Biochemist: The target is a YdhG-like domain-containing protein: MAAPKTRPTNQDVTAFLDGVEPPRRRVEGHALRALMERVTQQPGVMWGPTMVGFGSTLYTNTLGTHTWFDVGFSPRKPAMTIYGVHNGYEPVNPLLTQLGPHTTGKSCLYVNRLEDIDLDVLERLISDAWKSVNG

The starting nanobody, numbered sequentially, is: DVQLVESGGGLVQPGGSLRLSCAASGFTLSDYVTGWFRQAPGKEREFIGSISMGGGDTFYAVSEKGRFTISRDNSKNTLYLQMNSLRPEDTAVYYCAAQDIMSVGNEVDYWGQGTLVTVSS

Here is the predicted structure of the unmutated complex.
Amino acid sequence: MAAPKTRPTNQDVTAFLDGVEPPRRRVEGHALRALMERVTQQPGVMWGPTMVGFGSTLYTNTLGTHTWFDVGFSPRKPAMTIYGVHNGYEPVNPLLTQLGPHTTGKSCLYVNRLEDIDLDVLERLISDAWKSVNG
Amino acid sequence: DVQLVESGGGLVQPGGSLRLSCAASGFTLSDYVTGWFRQAPGKEREFIGSISMGGGDTFYAVSEKGRFTISRDNSKNTLYLQMNSLRPEDTAVYYCAAQDIMSVGNEVDYWGQGTLVTVSS
């Protein structure tokens, strides 16, 4: 399955999530989609081959200004990658200390198993991040 | 393990065209904003433009006049710069770069080593 030329795809998010392996990651993907749709009141949209993103904002860095999603996730075998709630160039959100087991990348969280974390805390993290961009 | 490698540079006549490639290994380009810089002799490095990971949203420096087109082939993990209507002032070392789209600040995550383009008759 290939992305369209140069924009977020109109690929069916449900079809993508239904094909995720292993089955635990598939269940987790559907749960995160529902959580983020509830918080953002936006449908999830595929960004690239494996990312489900919500919203759209201009981001500026050394390579210029680009449109990207505001919160999102990517189901990966070693971890669920969650975007938009952590930025390693900014102070850590104190709610992260209440989330449960996770690690961080430059702009994302890695969670091995969603059952091991507090989803109410995650929802608050996502809500905080969403509101900081969208008001 | 992580590398960006430019290729396709060389000598070209004014008015000519050249396509530069930037192949990534050890990481996935589509997870980053990727783009091109150049540095002419005795000058500071100059931003040319970039392409987003998610949609082919491109951003070009204000001085760009449509002679250059940035594209990326995710299946080959390769970034391209198509340069047309080349002029002697385009002579420079061309670098590709990758940076996390959501990072703020001036740190590029990965730089290539550069490929020389010389425009001369």
């Amino acid at each position: 399955m290939a992305a369209p030329k140069t924009r977020p795809t109109n690929q069916d998010v449900t079809a993508f999530l239904d094909g995720v392996e292993p089955p635990r990651r598939r269940v987790e993907g559907h749960a995160l989609r529902a959580l983020m749709e509830r918080v953002t009141q936006q449908p999830g949209v595929m960004w690239g081959p494996t990312m489900v993103g919500f919203g759209s904002t201009l981001y500026t860095n050394t390579l210029g200004t680009h449109t990207w999603f505001d919160v999102g996730f990517s189901p990966r075998k070693p971890a669920m990658t969650i975007y938009g709630v952590h930025n390693g160039y900014e102070p850590v959100n104190p709610l992260l200390t209440q989330l449960g087991p996770h690690t961080t990348g430059k702009s994302c969280l890695y969670v091995n198993r969603l059952e091991d974390i507090d989803l109410d805390v995650l929802e608050r993290l996502i809500s905080d991040a969403w509101k900081s961009v969208n008001g | 393990d992580v590398q960006l490698v430019e290729s396709g540079g060389g000598l070209v006549q004014p008015g000519g065209s050249l396509r530069l490639s930037c192949a990534a290994s050890g990481f996935t380009l589509s997870d980053y904003v990727t783009g091109w810089f150049r540095q002419a002799p005795g000058k500071e490095r100059e931003f040319i433009g970039s392409i987003s990971m998610g949609g082919g949203d491109t951003f070009y420096a204000v001085s760009e006049k449509g002679r250059f087109t940035i594209s990326r082939d995710n299946s080959k993990n390769t970034l391209y710069l198509q340069m047309n209507s080349l002029r002697p002032e385009d002579t420079a070392v061309y670098y590709c770069a990758a940076q996390d789209i959501m990072s703020v600040g001036n740190e590029v995550d990965y730089w290539g080593q550069g490929t020389l383009v010389t425009v001369s008759s």

Structural biologist: Every structure and outcome here reflects a computed prediction, not a laboratory measurement.

Biochemist: What does G to N at position 56, in the binder's CDR2, do?

Structural biologist: Predicted binding is essentially unchanged, so the starting design remains our reference. The glycine only grazes target R7, and the candidate cannot be placed reliably, leaving the asparagine's contacts unknown.

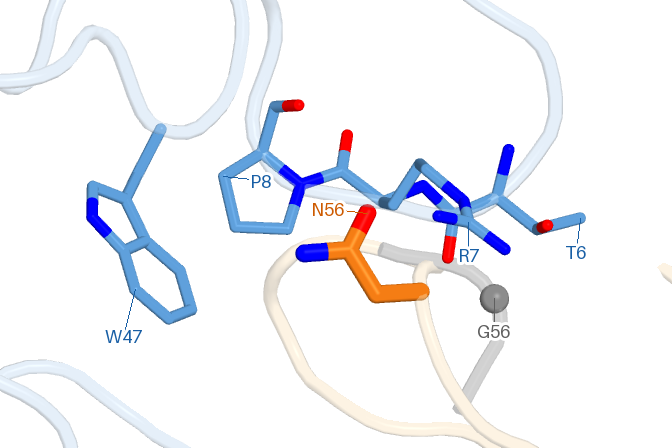
G to N at position 56 is overlaid on the earlier pose near target T6, R7, P8 and W47, with the old residue gray, the new orange and the target blue. Only one of the repeated predictions is pictured each time, with dashes for its possible hydrogen bonds; only those that persist from model to model count as bonds in the text.

Biochemist: And S to T at position 50, also in CDR2?

Structural biologist: That scores below the reference. The serine sits against target L63 and hydrogen-bonds to its backbone and to target H66. Threonine's extra methyl may disturb that fit, though its placement is uncertain.

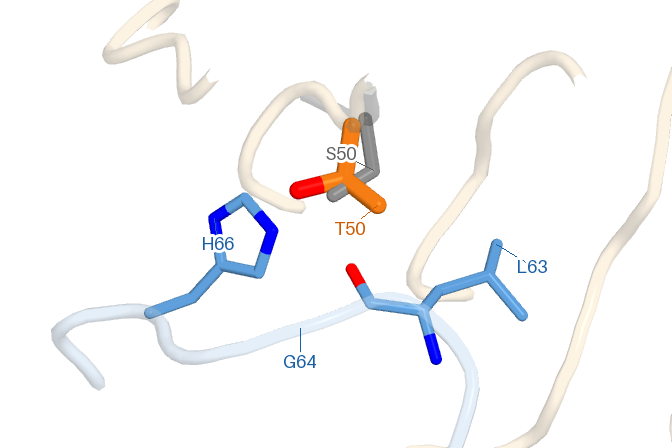
S to T at position 50 is overlaid on the earlier pose beside target L63, G64 and H66.

Biochemist: What about T to S at position 34 in CDR1, with M to R at position 102 in CDR3?

Structural biologist: Predicted binding is improved, and both changes carry forward. Residue 34 brushes target L63 either way. The methionine lies against target Y59, W68 and G84, whereas arginine contacts G84 and S107, hydrogen-bonds to the F69 and D70 backbones, and bonds to N87 through its own backbone. Arginine suits backbone carbonyls, a plausible explanation, but neither change appears alone.

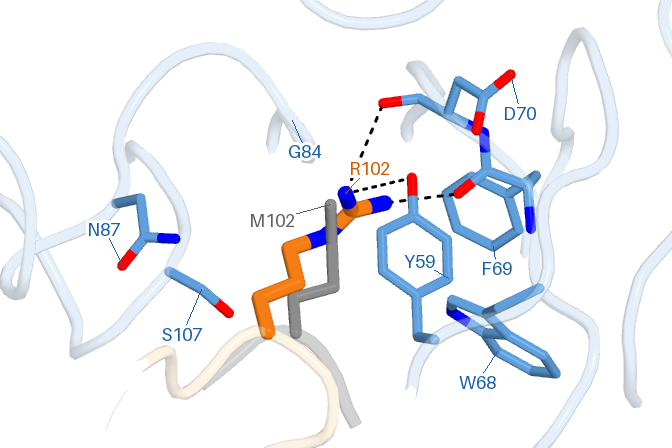
M to R at position 102 is shown among target Y59, W68, F69, D70 and N87.

Biochemist: In CDR2, how do M to P at position 53 and G to D at position 56 fare?

Structural biologist: This candidate is predicted to bind better and becomes the reference. Proline keeps methionine's contact with target W68 and may stiffen the loop. Residue 56 goes from skimming target K5 to hydrogen-bonding with the target's G48 backbone, although binder D57 loses its hold on target K5 and T6. Either change could be responsible.

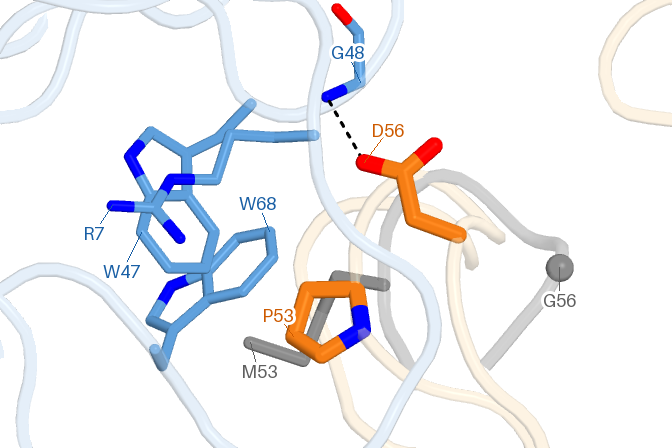
M to P at position 53 and G to D at position 56 appear with target R7, W47, G48 and W68.

Biochemist: What follows from E to R at position 107, in CDR3?

Structural biologist: Predicted binding is reduced. The glutamate has no consistent partner, and arginine only brushes target T62 and Y89. The charge reverses, but these contacts don't explain the decline.

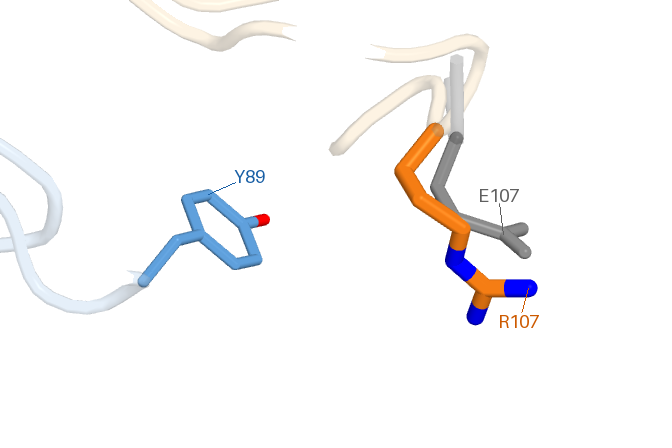
E to R at position 107 is shown near target Y89.

Biochemist: And S to Y at position 30 in CDR1, with G to L at position 54 in CDR2?

Structural biologist: The pair scores about level with the reference, so neither is kept. Both original residues make only glancing contact. Tyrosine now rests on target P49, and leucine on target W47, G48 and W68. Binder D57 loses a hydrogen bond to target H66, perhaps offsetting the added packing.

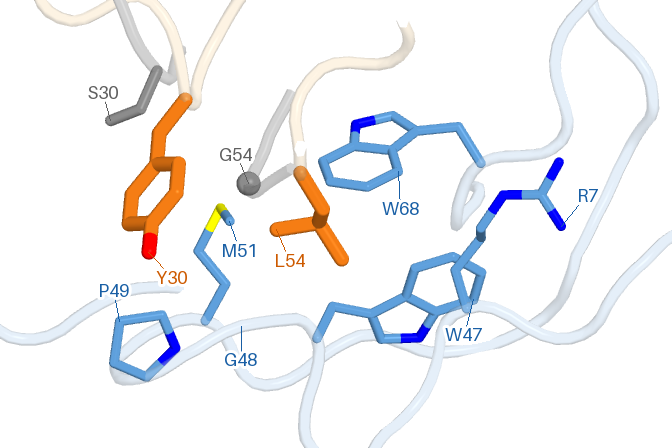
S to Y at position 30 and G to L at position 54 appear with target W47, G48, P49 and W68.

Biochemist: How about S to H at position 50, with R to M at position 102?

Structural biologist: Predicted binding is sharply reduced. The changes remove the serine that bonds to target L63 and H66 and the arginine that bonds to the target's F69 backbone. Either loss could matter, but there is no trustworthy model of the new complex.

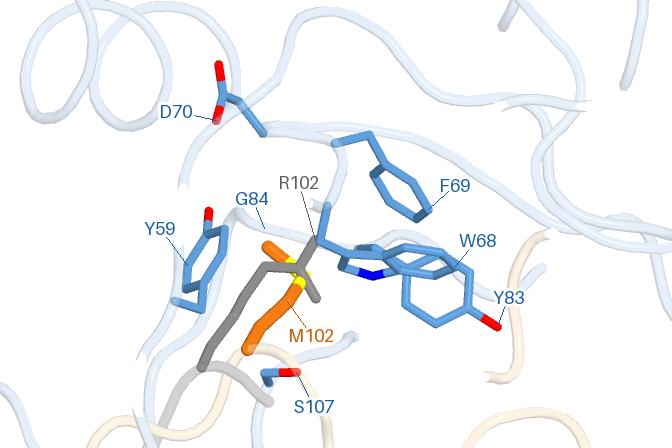
R to M at position 102 is shown with target Y59, F69, G84 and S107.

Biochemist: In CDR3, what about S to R at position 103 and Y to G at position 110?

Structural biologist: Together they score below the reference. Residue 103 meets target Y89 either way, while glycine gives up a faint contact with target K106. Binder Q99, D100 and R102 also lose contacts, so the loop may be less well supported.

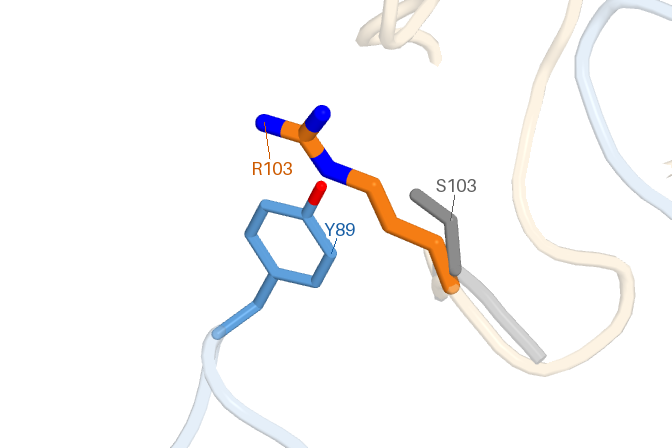
S to R at position 103 is shown beside target Y89.

Biochemist: Back in CDR2, what of G to V at position 54 with D to L at position 57?

Structural biologist: That candidate is predicted to bind worse. Valine settles against target G48 and W68, which glycine only skims. Leucine trades aspartate's hydrogen bond to target H66 for packing against target P4, K5 and T6, and binder S52 loses its H66 contact too. Extra nonpolar contact seems a poor substitute.

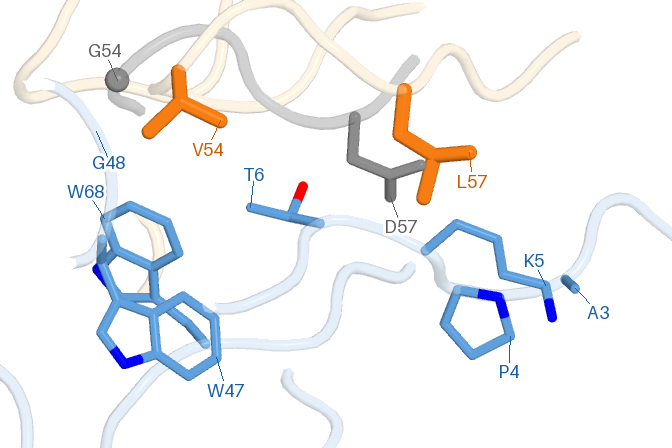
G to V at position 54 and D to L at position 57 appear with target P4, K5, T6, G48 and W68.

Biochemist: And D to I at position 109 with Y to H at position 110, in CDR3?

Structural biologist: Predicted binding is reduced. The aspartate hydrogen-bonds to target Y89 and forms a salt bridge with target K106. Isoleucine can do neither and lies against target T62, while histidine loses tyrosine's light touch on K106. The lost polar contacts may matter, though the two effects can't be separated.

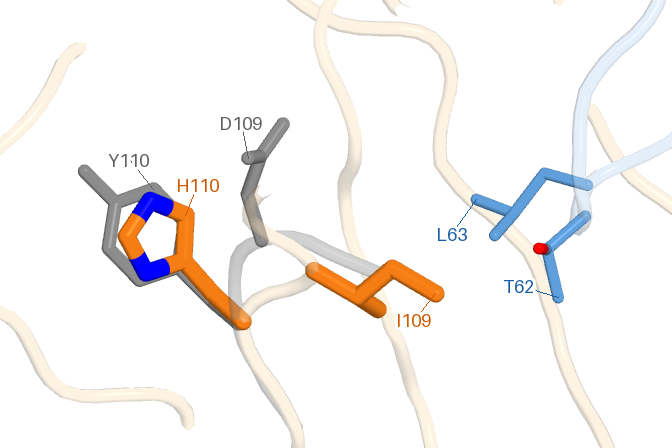
D to I at position 109 and Y to H at position 110 appear near target T62 and L63, with the old binder overlaid on the new pose.

Biochemist: What happens with S to G at position 50 and S to D at position 103?

Structural biologist: The candidate scores far below the reference. Glycine has no hydroxyl to offer target L63 and H66, and aspartate puts a charge where serine meets target Y89. Both are possible causes, but the binding arrangement is too uncertain to say.

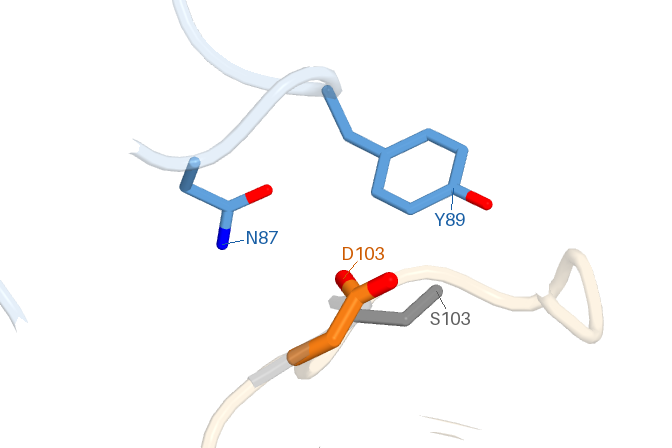
S to D at position 103 is shown with target N87 and Y89.

Biochemist: How about P to M at position 53, with D to G at position 100 in CDR3?

Structural biologist: It is predicted to bind worse. Residue 53 still meets target W68. Glycine keeps the backbone hydrogen bond to target N61 but loses aspartate's contacts with target K106 and S107, and binder R102 loses its bond to target F69. Both changes could loosen their loops.

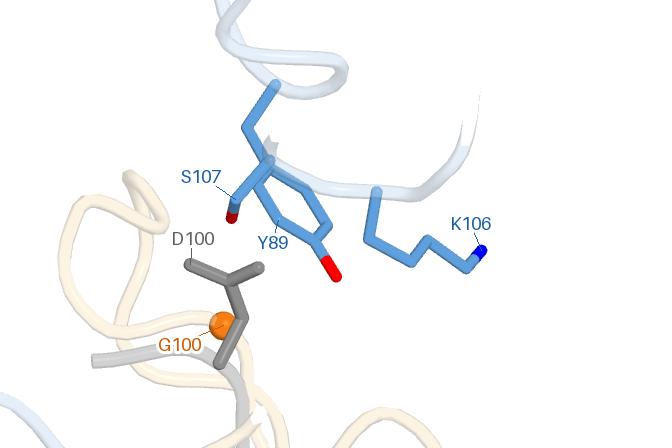
D to G at position 100 is shown with target Y89, K106 and S107.

Biochemist: And D to N at position 100 alone?

Structural biologist: Predicted binding is improved, making this the reference. Asparagine keeps the backbone bond to target N61 and exchanges the hydrogen bond to target S107 for bonds to target N87 and the K106 backbone. Its amide can donate hydrogen bonds, unlike a carboxylate, which probably suits this site. Binder D31 and Y32 also gain contacts, while binder D109 loses its salt bridge, so that pairing seems dispensable.

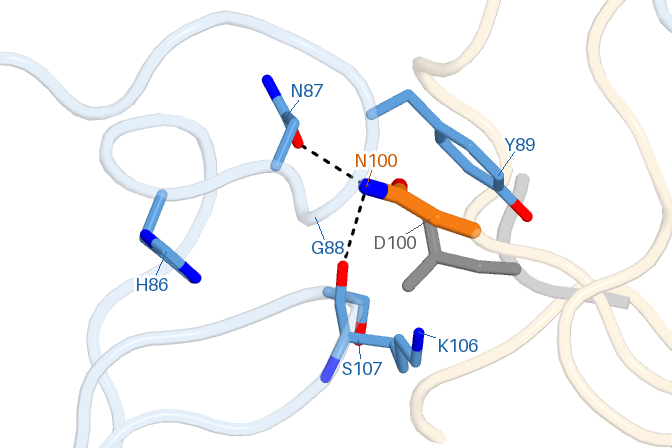
D to N at position 100 is shown among target N87, Y89, K106 and S107.

Biochemist: What does D to E at position 109 do?

Structural biologist: It scores below the reference. Aspartate rests against target Y89 and K106, whereas glutamate keeps only K106, and binder Y32 and Q99 lose hydrogen bonds. The charge is the same, so length probably matters.

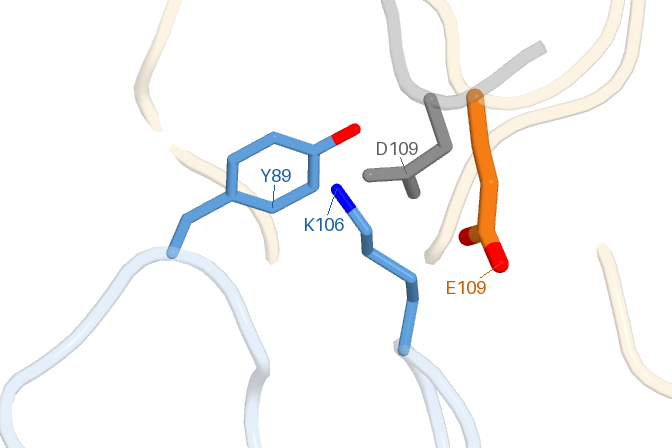
D to E at position 109 is shown beside target Y89 and K106.

Biochemist: And P to F at position 53?

Structural biologist: Predicted binding is greatly reduced. Phenylalanine keeps proline's contact with target W68 and adds target T6, W47 and M51. However, binder D31 and Y32 lose interactions with target Y83, S107 and K106, suggesting that the bulky ring shifts CDR1.

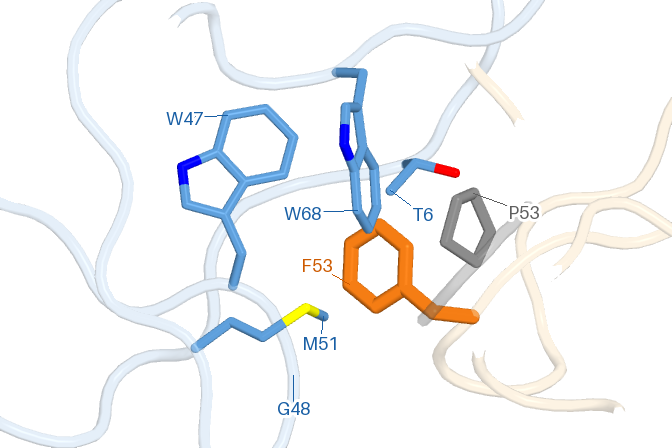
P to F at position 53 is shown among target T6, W47, M51 and W68.

Biochemist: What about P to M at position 53 with E to R at position 107?

Structural biologist: This candidate is predicted to bind much worse. Methionine retains the contact with target W68, and arginine leans on target Y89, which glutamate only grazes. Binder Y32 and D57 lose hydrogen bonds to target K106 and H66, respectively. Arginine alone lowers the prediction in an earlier candidate, and losing proline may add to that.

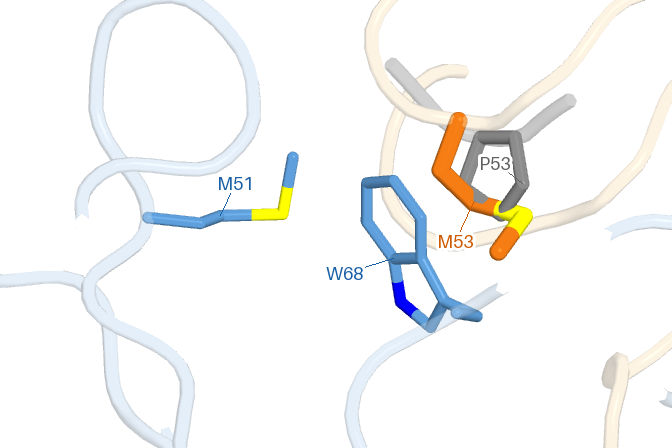
P to M at position 53 is shown beside target M51 and W68.

Biochemist: Which candidate is best overall?

Structural biologist: The one combining T to S at position 34, M to P at position 53, G to D at position 56, D to N at position 100 and M to R at position 102. It scores far above the start, with moderate confidence in its predicted interface.

Its sequence is: DVQLVESGGGLVQPGGSLRLSCAASGFTLSDYVSGWFRQAPGKEREFIGSISPGGDDTFYAVSEKGRFTISRDNSKNTLYLQMNSLRPEDTAVYYCAAQNIRSVGNEVDYWGQGTLVTVSS

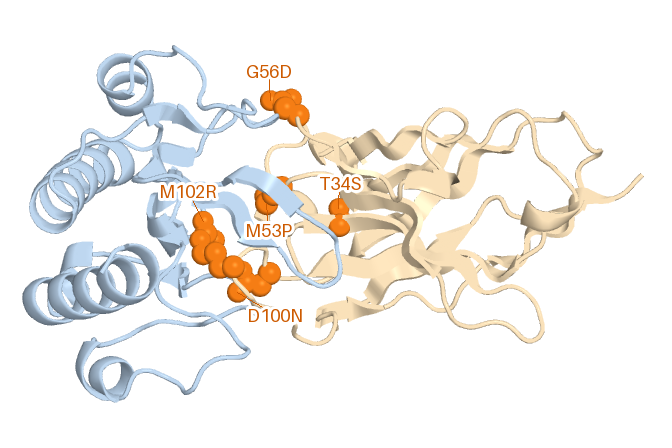
The whole final complex shows the target in pale blue and the binder in pale orange, with side chains that differ from the start as orange spheres.

Biochemist: So what does this target want from a binder?

Structural biologist: The predictions favor hydrogen bonds around a hydrophobic center. Target L63 nestles among binder V33, F37, F47 and A97, none of them varied here. In CDR2, the favored pattern is serine at 50 and aspartate at 57 bonding to target H66, with compact proline at 53 against target W68. In CDR3, it is a neutral amide at 100, arginine at 102 reaching the target's F69 and D70 backbones, and a short aspartate at 109. Of the retained changes, only the one at 100 is assessed alone.

The predictions argue against replacing S50, placing a bulky ring at 53, putting arginine at 107 or lengthening residue 109. They also give no reason to add packing at the expense of existing hydrogen bonds.